Student: The target is a conjugal transfer protein from Vibrio, with this sequence: MKKFFFSLLALSMPLTSSFASVSLPNCVYDAADKYGAPKKVFEALVIAERNSPNVKHSEHYGSMNLYKKAVPVASKGTGIEEQSIKVDDCSGYYAASWWLMNPAGGNTESDIWEAVYTYYYGKSERFRADPVKVEQVKKIFKTL

The starting nanobody is: EVQLVESGGGLVQAGGSLRLSCVASGISIKNDYLAWYRQPPGNERDWVATINRVGTKYADSVKGRFTVSRDNAKNTLYLQMNSLEPEDTATYYCWDVDYDIWGQGTLVTVSS

Here is the predicted structure of the unmutated complex.
């Protein structure tokens, strides 16, 4: 039975700290487990993407809004067909978890938050992007 | 009540060894994403080592000298520290990232 869930995790909503349990599909947690992602960090990443506005479908696909060029790479890495990653929510979660832990370096890089940074912004040794997305994920992480 | 408690810190001469322990209670750490961090005096907390279901990872500064491991029967995370250098002086913390729980820390001082 699902617990009471508030779909709004806006900063003005005290209920996320007191009332709601996060109600994500079980496959989110299975995806995190499969690739060694810390469950709470991956949960926060999923919530951040579910709350993401202004994503253009012609450039981004699936439950995790994966960039079009990331889809074939994730397909090869996970063994999941590209079409499934684009249309099946659970396949999208597996692709994103694989991406966080492998190309983004979660299993090879120093800090899980560096992997989250690389997940969103890629690697750049000369220039660091303003980490707005990473800070959003961290904020969600602290509320869980 | 969920908590992590570090122990095993102390004063050691350069070149020496210590083994740190992080005992968990209230949760099982089996398959969790666990990490060791350290905070040198007057500095920010730095990542040292990680163990998860897939394997182990180390900061370059400790690679080859430190080993992270887990004993599921004792619900304990370990950090074996060999060939200690004065630069390893810090308070060492364990972190269970799955639960976002930190220990209180254990001080390691390496004298020259």
């Amino acid at each position: 039975m699902k617990k009471f869930f508030f779909s709004l995790l806006a900063l003005s909503m005290p209920l996320t700290s007191s009332f709601a349990s996060v109600s994500l599909p079980n496959c989110v947690y299975d995806a995190a487990d499969k690739y060694g992602a810390p469950k709470k960090v991956f949960e926060a990443l999923v919530i951040a993407e579910r709350n993401s506005p202004n994503v253009k479908h012609s450039e981004h696909y699936g439950s995790m809004n994966l960039y079009k060029k990331a889809v074939p790479v994730a397909s090869k890495g996970t063994g999941i067909e590209e079409q499934s990653i684009k249309v099946d929510d659970c396949s999208g979660y597996y692709a994103a978890s694989w991406w966080l832990m492998n190309p983004a370096g979660g299993n090879t890089e120093s800090d899980i938050w560096e992997a989250v940074y690389t997940y969103y912004y890629g690697k750049s040794e000369r220039f660091r992007a303003d980490p707005v997305k990473v800070e959003q994920v961290k904020k969600i992480f602290k509320t869980l | 009540e969920v908590q992590l408690v570090e122990s095993g810190g102390g004063l050691v001469q350069a070149g020496g060894s210590l083994r740190l322990s992080c005992v968990a209670s209230g949760i099982s750490i089996k398959n969790d994403y666990l990490a060791w961090y350290r905070q040198p005096p007057g500095n920010e907390r730095d990542w040292v080592a990680t163990i998860n279901r897939v394997g182990t990872k180390y900061a370059d500064s400790v690679k080859g000298r430190f080993t992270v491991s887990r004993d599921n029967a004792k619900n304990t995370l370990y950090l074996q520290m060999n060939s200690l250098e004065p630069e390893d002086t810090a308070t060492y913390y364990c972190w269970d990232v799955d639960y976002d729980i930190w220990g209180q820390g254990t001080l390691v001082t390496v004298s020259s």

Tutor: The structures, and every verdict on whether binding strengthens, weakens or holds, are computed rather than measured.

Student: Numbering each chain sequentially, what do the binder replacements p.Tyr33Gln in CDR1 and p.Tyr99Asp in CDR3 do?

Tutor: This candidate scores far below the start, which remains the working design. Binder Tyr33 rests against target Pro38 and Ile112, while Tyr99 only grazes target Lys40. The candidate has no reliably modelled binding position, and the effects of its replacements cannot be separated.

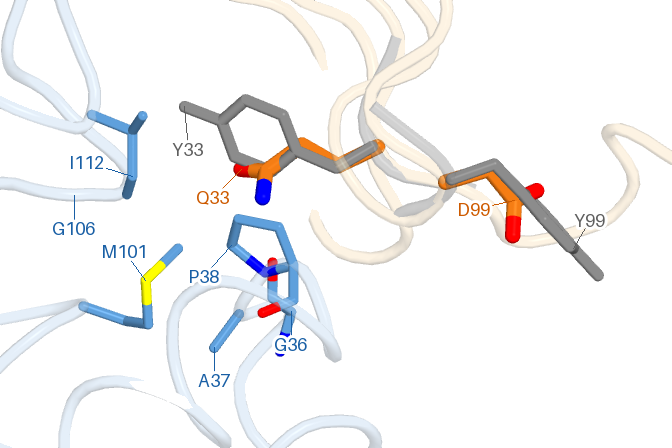
p.Tyr33Gln and p.Tyr99Asp overlaid on the earlier pose near target Pro38 and Ile112, with old side chains gray, new ones orange and target residues blue. Throughout, dashed lines are the polar contacts of just the one model drawn; the text goes by what most predictions agree on, which may be fewer bonds.

Student: What about p.Tyr33Phe with p.Arg53Met in CDR2?

Tutor: Predicted affinity is far lower. Phenylalanine keeps the ring but drops the hydroxyl, and methionine cannot reproduce the salt bridge from binder Arg53 to target Asp33. Either loss might matter, but the new complex is too uncertain to tell.

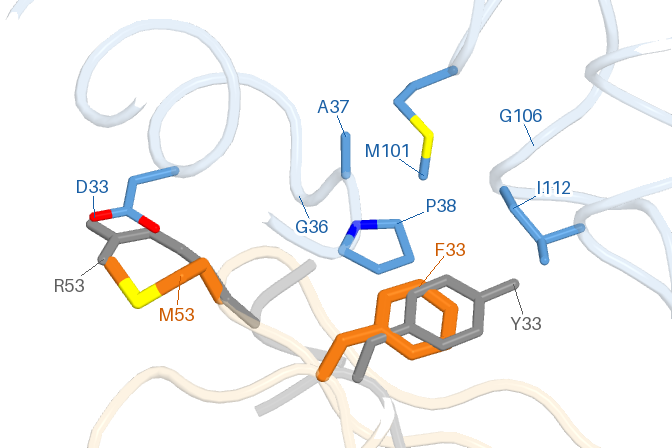
p.Tyr33Phe and p.Arg53Met, with target Asp33, Pro38 and Ile112.

Student: And p.Lys30Ser in CDR1 with p.Gly55Ile in CDR2?

Tutor: The pair is predicted to be severely damaging. Neither original residue touches the target consistently and no dependable pose emerges, so contacts do not explain it. Possibly the loop needs glycine's backbone freedom.

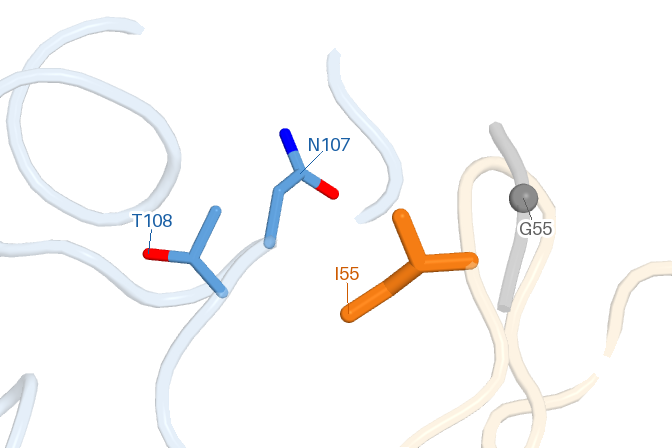
p.Gly55Ile, with target Asn107 and Thr108.

Student: How does p.Val97Tyr in CDR3 fare?

Tutor: It scores far below the working design. Binder Val97 sits against target Pro38 and Phe141. The tyrosine candidate cannot be placed with confidence, which suggests there is little room for a large ring there.

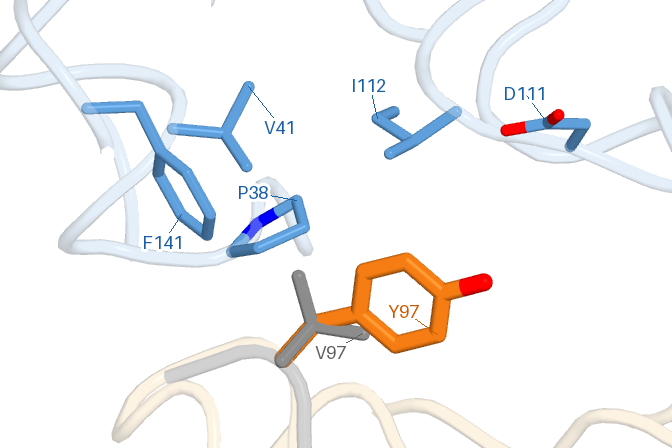
p.Val97Tyr, with target Pro38, Val41 and Phe141.

Student: What happens with p.Asn52Lys in CDR2 and p.Asp100Thr in CDR3?

Tutor: Predicted affinity falls steeply. Binder Asn52 hydrogen-bonds to target Asn107 and the backbone of Gly36. Binder Asp100 lies against target Lys40 and Phe141 and forms salt bridges with Lys40 and Lys142. Lysine may overshoot asparagine's partners, and threonine gives up the charge pairing, but the new geometry is unresolved.

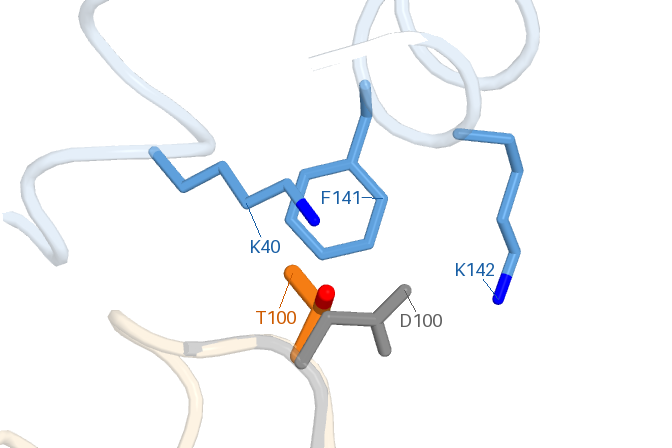
p.Asp100Thr overlaid on the earlier pose, with target Lys40, Phe141 and Lys142.

Student: And p.Asn52Tyr alone?

Tutor: That is predicted to be highly damaging. No trustworthy pose results, but a bulky ring probably cannot fit where the compact amide links target Gly36 and Asn107. Here the effect belongs to position 52 itself.

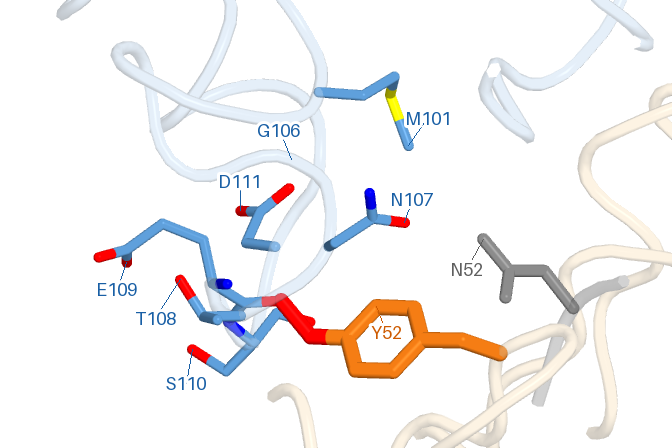
p.Asn52Tyr, with target Met101, Gly106 and Asn107.

Student: What about p.Asn52Thr with p.Asp98Ile in CDR3?

Tutor: This candidate scores far below the working design. Binder Asp98 touches target Pro38 and engages Lys39 through a salt bridge and a hydrogen bond to its backbone. Isoleucine's side chain can form neither bond. With position 52 also changed and the pose uncertain, its share of the loss is unknown.

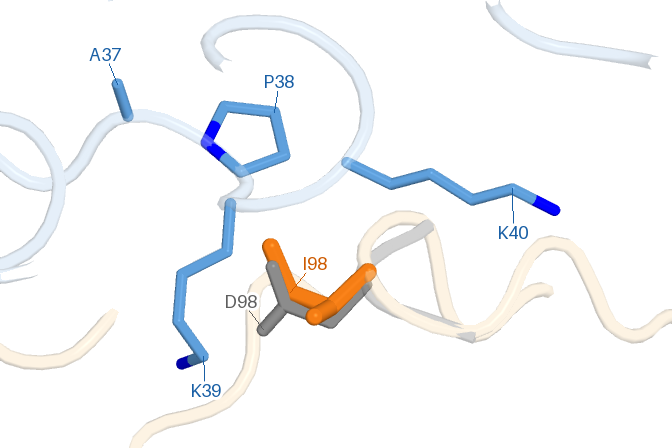
p.Asp98Ile overlaid on the earlier pose, with target Pro38, Lys39 and Lys40.

Student: How do p.Tyr33Phe and p.Val54Lys in CDR2 do together?

Tutor: Predicted affinity is much lower. Binder Tyr33 loses its hydroxyl, and Val54, which leans on target Asn107, becomes long and charged. The new contacts cannot be read reliably. Both phenylalanine candidates carry another replacement, so neither proves that the hydroxyl is needed.

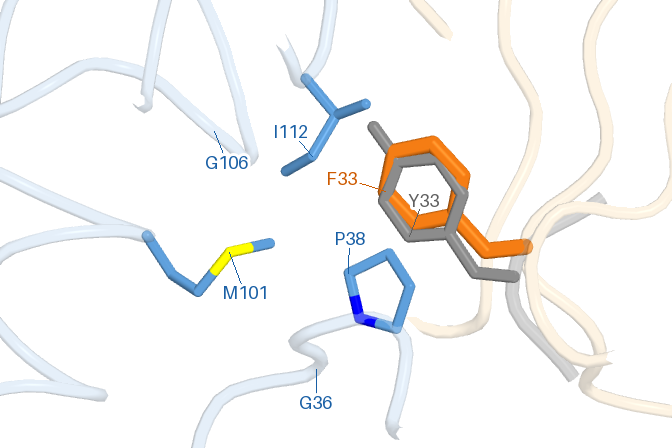
p.Tyr33Phe, with target Pro38, Met101 and Ile112.

Student: And p.Val54Thr?

Tutor: It scores below the working design, still the starting sequence. Valine's close fit against target Asn107 gives way to glancing contact with Tyr35, Gly36 and Asn107. Threonine is similar in shape but swaps a methyl for a hydroxyl, so a nonpolar surface seems preferable here.

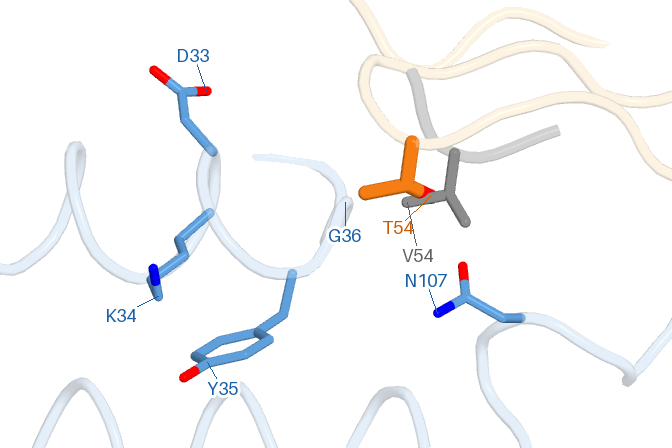
p.Val54Thr, with target Tyr35, Gly36 and Asn107.

Student: What does p.Lys57Arg in CDR2 do?

Tutor: It is predicted to be advantageous and enters the working design. Like lysine, arginine lies along target Asn107 and Thr108, but it adds hydrogen bonds to the backbones of Gly106 and Asn107 and to the Asn107 side chain. The charge is unchanged, so the gain plausibly comes from the broad guanidinium group donating hydrogen bonds to this loop.

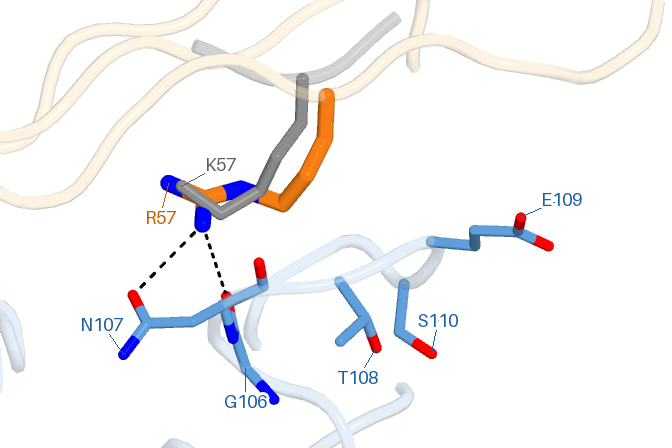
p.Lys57Arg, with target Gly106, Asn107 and Thr108.

Student: With Arg57 in place, what about p.Tyr33Asn?

Tutor: Predicted affinity drops far below that of the new working design. There, binder Tyr33 nestles against target Pro38, Met101 and Ile112. Asparagine yields no convincing pose and is probably too short and polar to cover this hydrophobic patch.

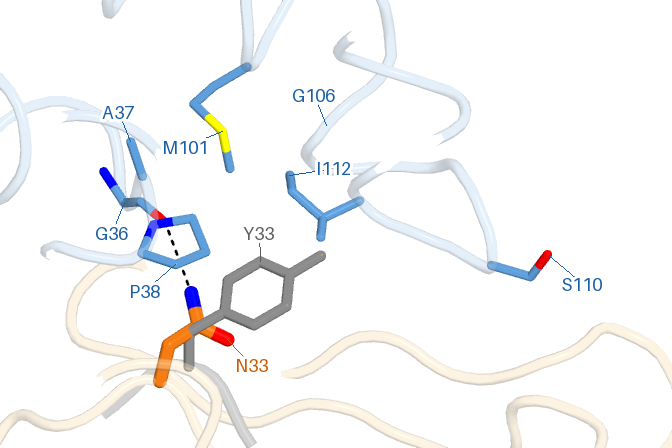
p.Tyr33Asn, with target Pro38, Met101 and Ile112.

Student: And p.Asn52Thr by itself?

Tutor: It is predicted to be severely damaging. Threonine merely brushes target Asn107, and the hydrogen bonds to Gly36 and Asn107 disappear. Binder Tyr33 gains a hydrogen bond to the target's Gly106 backbone, evidently without compensating. Being small and polar seems insufficient at 52, where the amide's particular geometry probably matters.

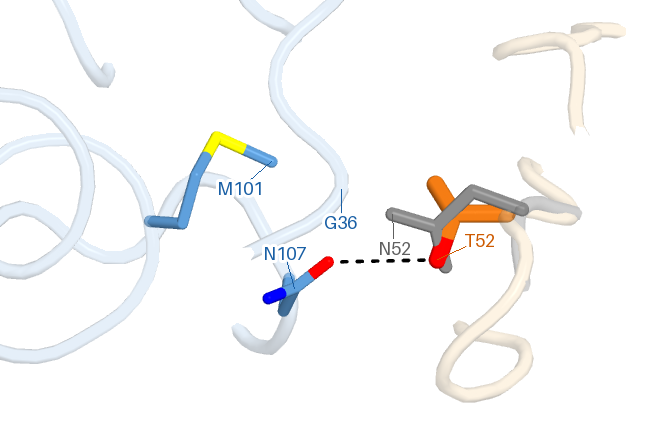
p.Asn52Thr, with target Gly36, Met101 and Asn107.

Student: How does p.Arg53Asn fare?

Tutor: It is predicted to be tolerated, scoring about level with the working design, which keeps Arg53. Asparagine retains the hydrogen bond to the backbone of target Asp33, while losing the salt bridge and the packing against Asp33 and Gly36. That suggests the salt bridge contributes little.

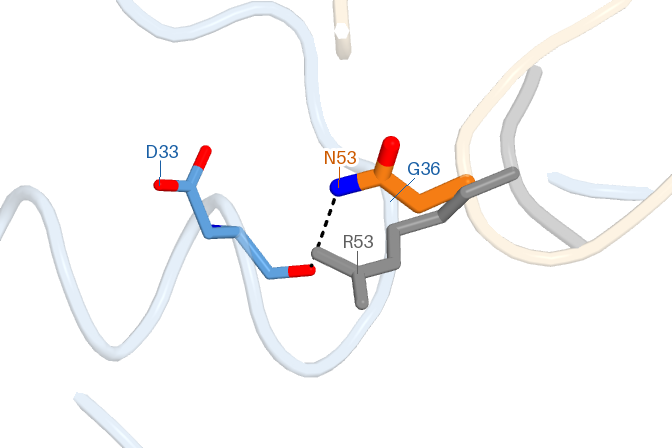
p.Arg53Asn, with target Asp33 and Gly36.

Student: What about p.Tyr33His with p.Tyr99Phe?

Tutor: The pair scores far below the working design. Histidine offers a smaller, more polar ring to target Pro38, Met101 and Ile112, while phenylalanine removes a hydroxyl from a residue that hardly reaches target Lys40. The pose is doubtful, and this candidate alone cannot apportion the loss.

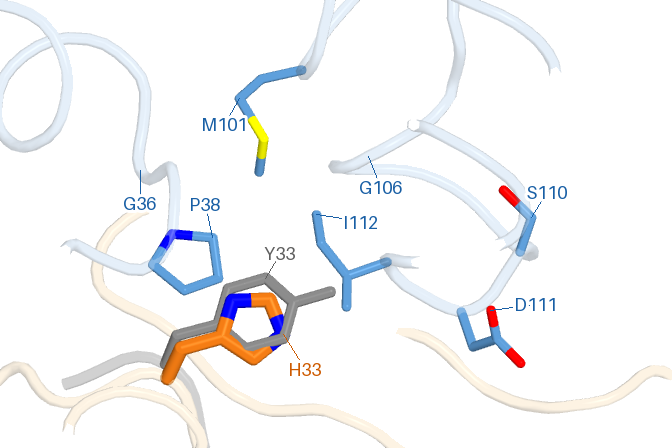
p.Tyr33His, with target Pro38, Met101 and Ile112.

Student: And p.Tyr33Gln with p.Asp98Gly?

Tutor: Predicted affinity is far lower. The binder loses both the ring facing the hydrophobic patch and the carboxylate paired with target Lys39. Either could be responsible, and no credible complex shows what takes their place.

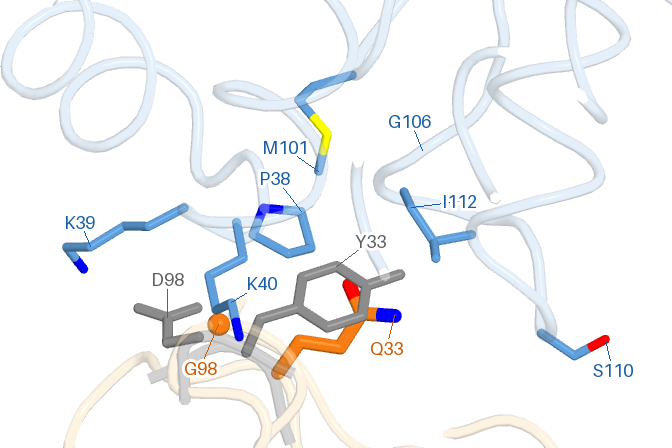
p.Tyr33Gln and p.Asp98Gly, with target Pro38, Lys39, Met101 and Ile112.

Student: What does p.Tyr33His do alone?

Tutor: It is predicted to be highly damaging, even with Tyr99 intact. Tyrosine's fit against target Pro38, Met101 and Ile112 gives way to an uncertain pose. Aromatic character alone therefore appears insufficient at position 33.

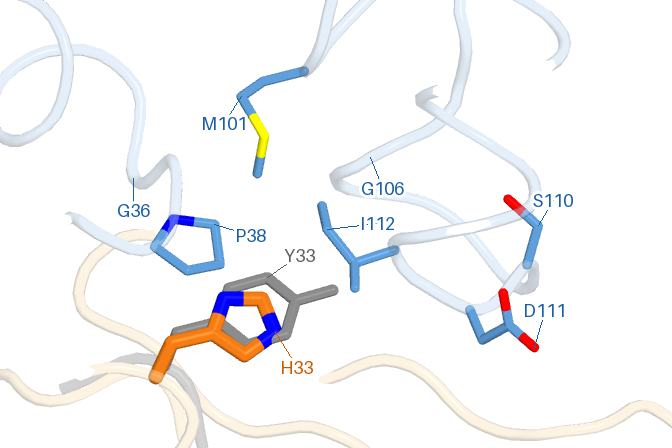
p.Tyr33His, with target Gly36, Pro38, Met101 and Ile112.

Student: How about p.Val97Gly with p.Tyr99Asn?

Tutor: Predicted affinity is far higher, and both join the working design. Where valine touches target Pro38, Gly97 instead forms a backbone-to-backbone hydrogen bond with target Lys40. Binder Asn99 only skims Lys40, as tyrosine does. Elsewhere, binder Trp95 gains contact with target Val41, and binder Tyr33 loses contact with target Met101. Removing the valine side chain may let CDR3 settle closer, which would also fit the poor showing of tyrosine at 97, but neither replacement appears alone, so the credit stays with the pair.

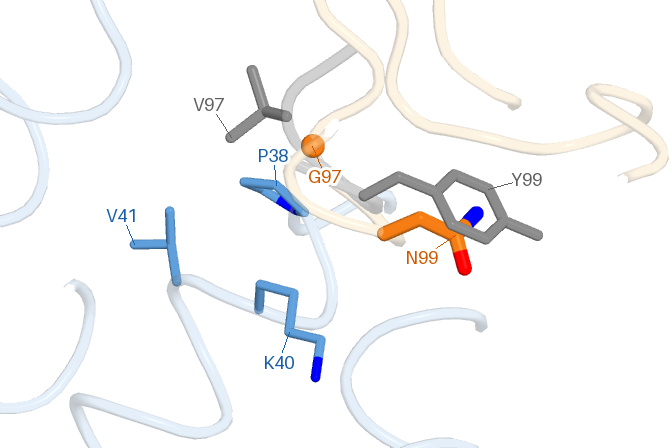
p.Val97Gly and p.Tyr99Asn, with target Pro38, Lys40 and Val41.

Student: Which design comes out best overall?

Tutor: The one carrying p.Lys57Arg, p.Val97Gly and p.Tyr99Asn scores far above the start and has a confidently predicted interface. Its sequence is: EVQLVESGGGLVQAGGSLRLSCVASGISIKNDYLAWYRQPPGNERDWVATINRVGTRYADSVKGRFTVSRDNAKNTLYLQMNSLEPEDTATYYCWDGDNDIWGQGTLVTVSS

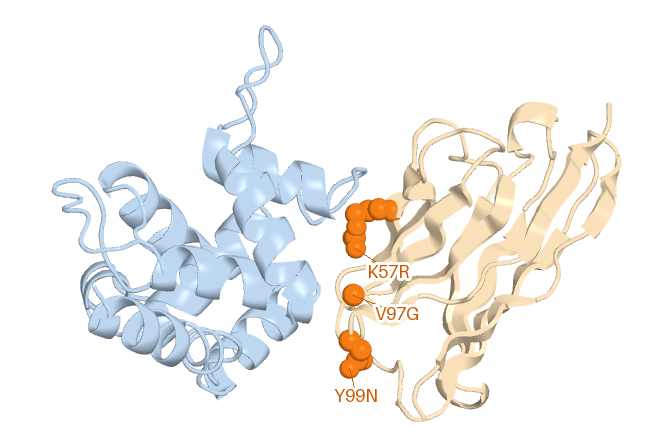
The whole final complex, with the target pale blue, the binder pale orange and side chains differing from the start as orange spheres.

Student: What does this target want from a binder?

Tutor: The predictions favor tyrosine at binder position 33, against target Ala37 and Pro38, and asparagine at 52, linking target Gly36 and Asn107. Along the target's Asn107 loop they favor nonpolar valine at 54 and arginine at 57, although the final model shows that arginine packing without its earlier hydrogen bonds. Position 53 accepts arginine or asparagine.

In CDR3 they favor Gly97 together with Asn99, bringing the binder's backbone to target Lys40. Binder Asp98 and Asp100 suit the neighboring target lysines, though neither is changed alone. Binder Trp95 covers target Val41, Ile112 and Phe141, and framework Tyr37 and Trp47 meet the target loop around Asp111, but their importance is inferred from contacts only.

The predictions argue against smaller polar residues at 33, replacing the amide at 52, threonine at 54 and a bulky ring at 97.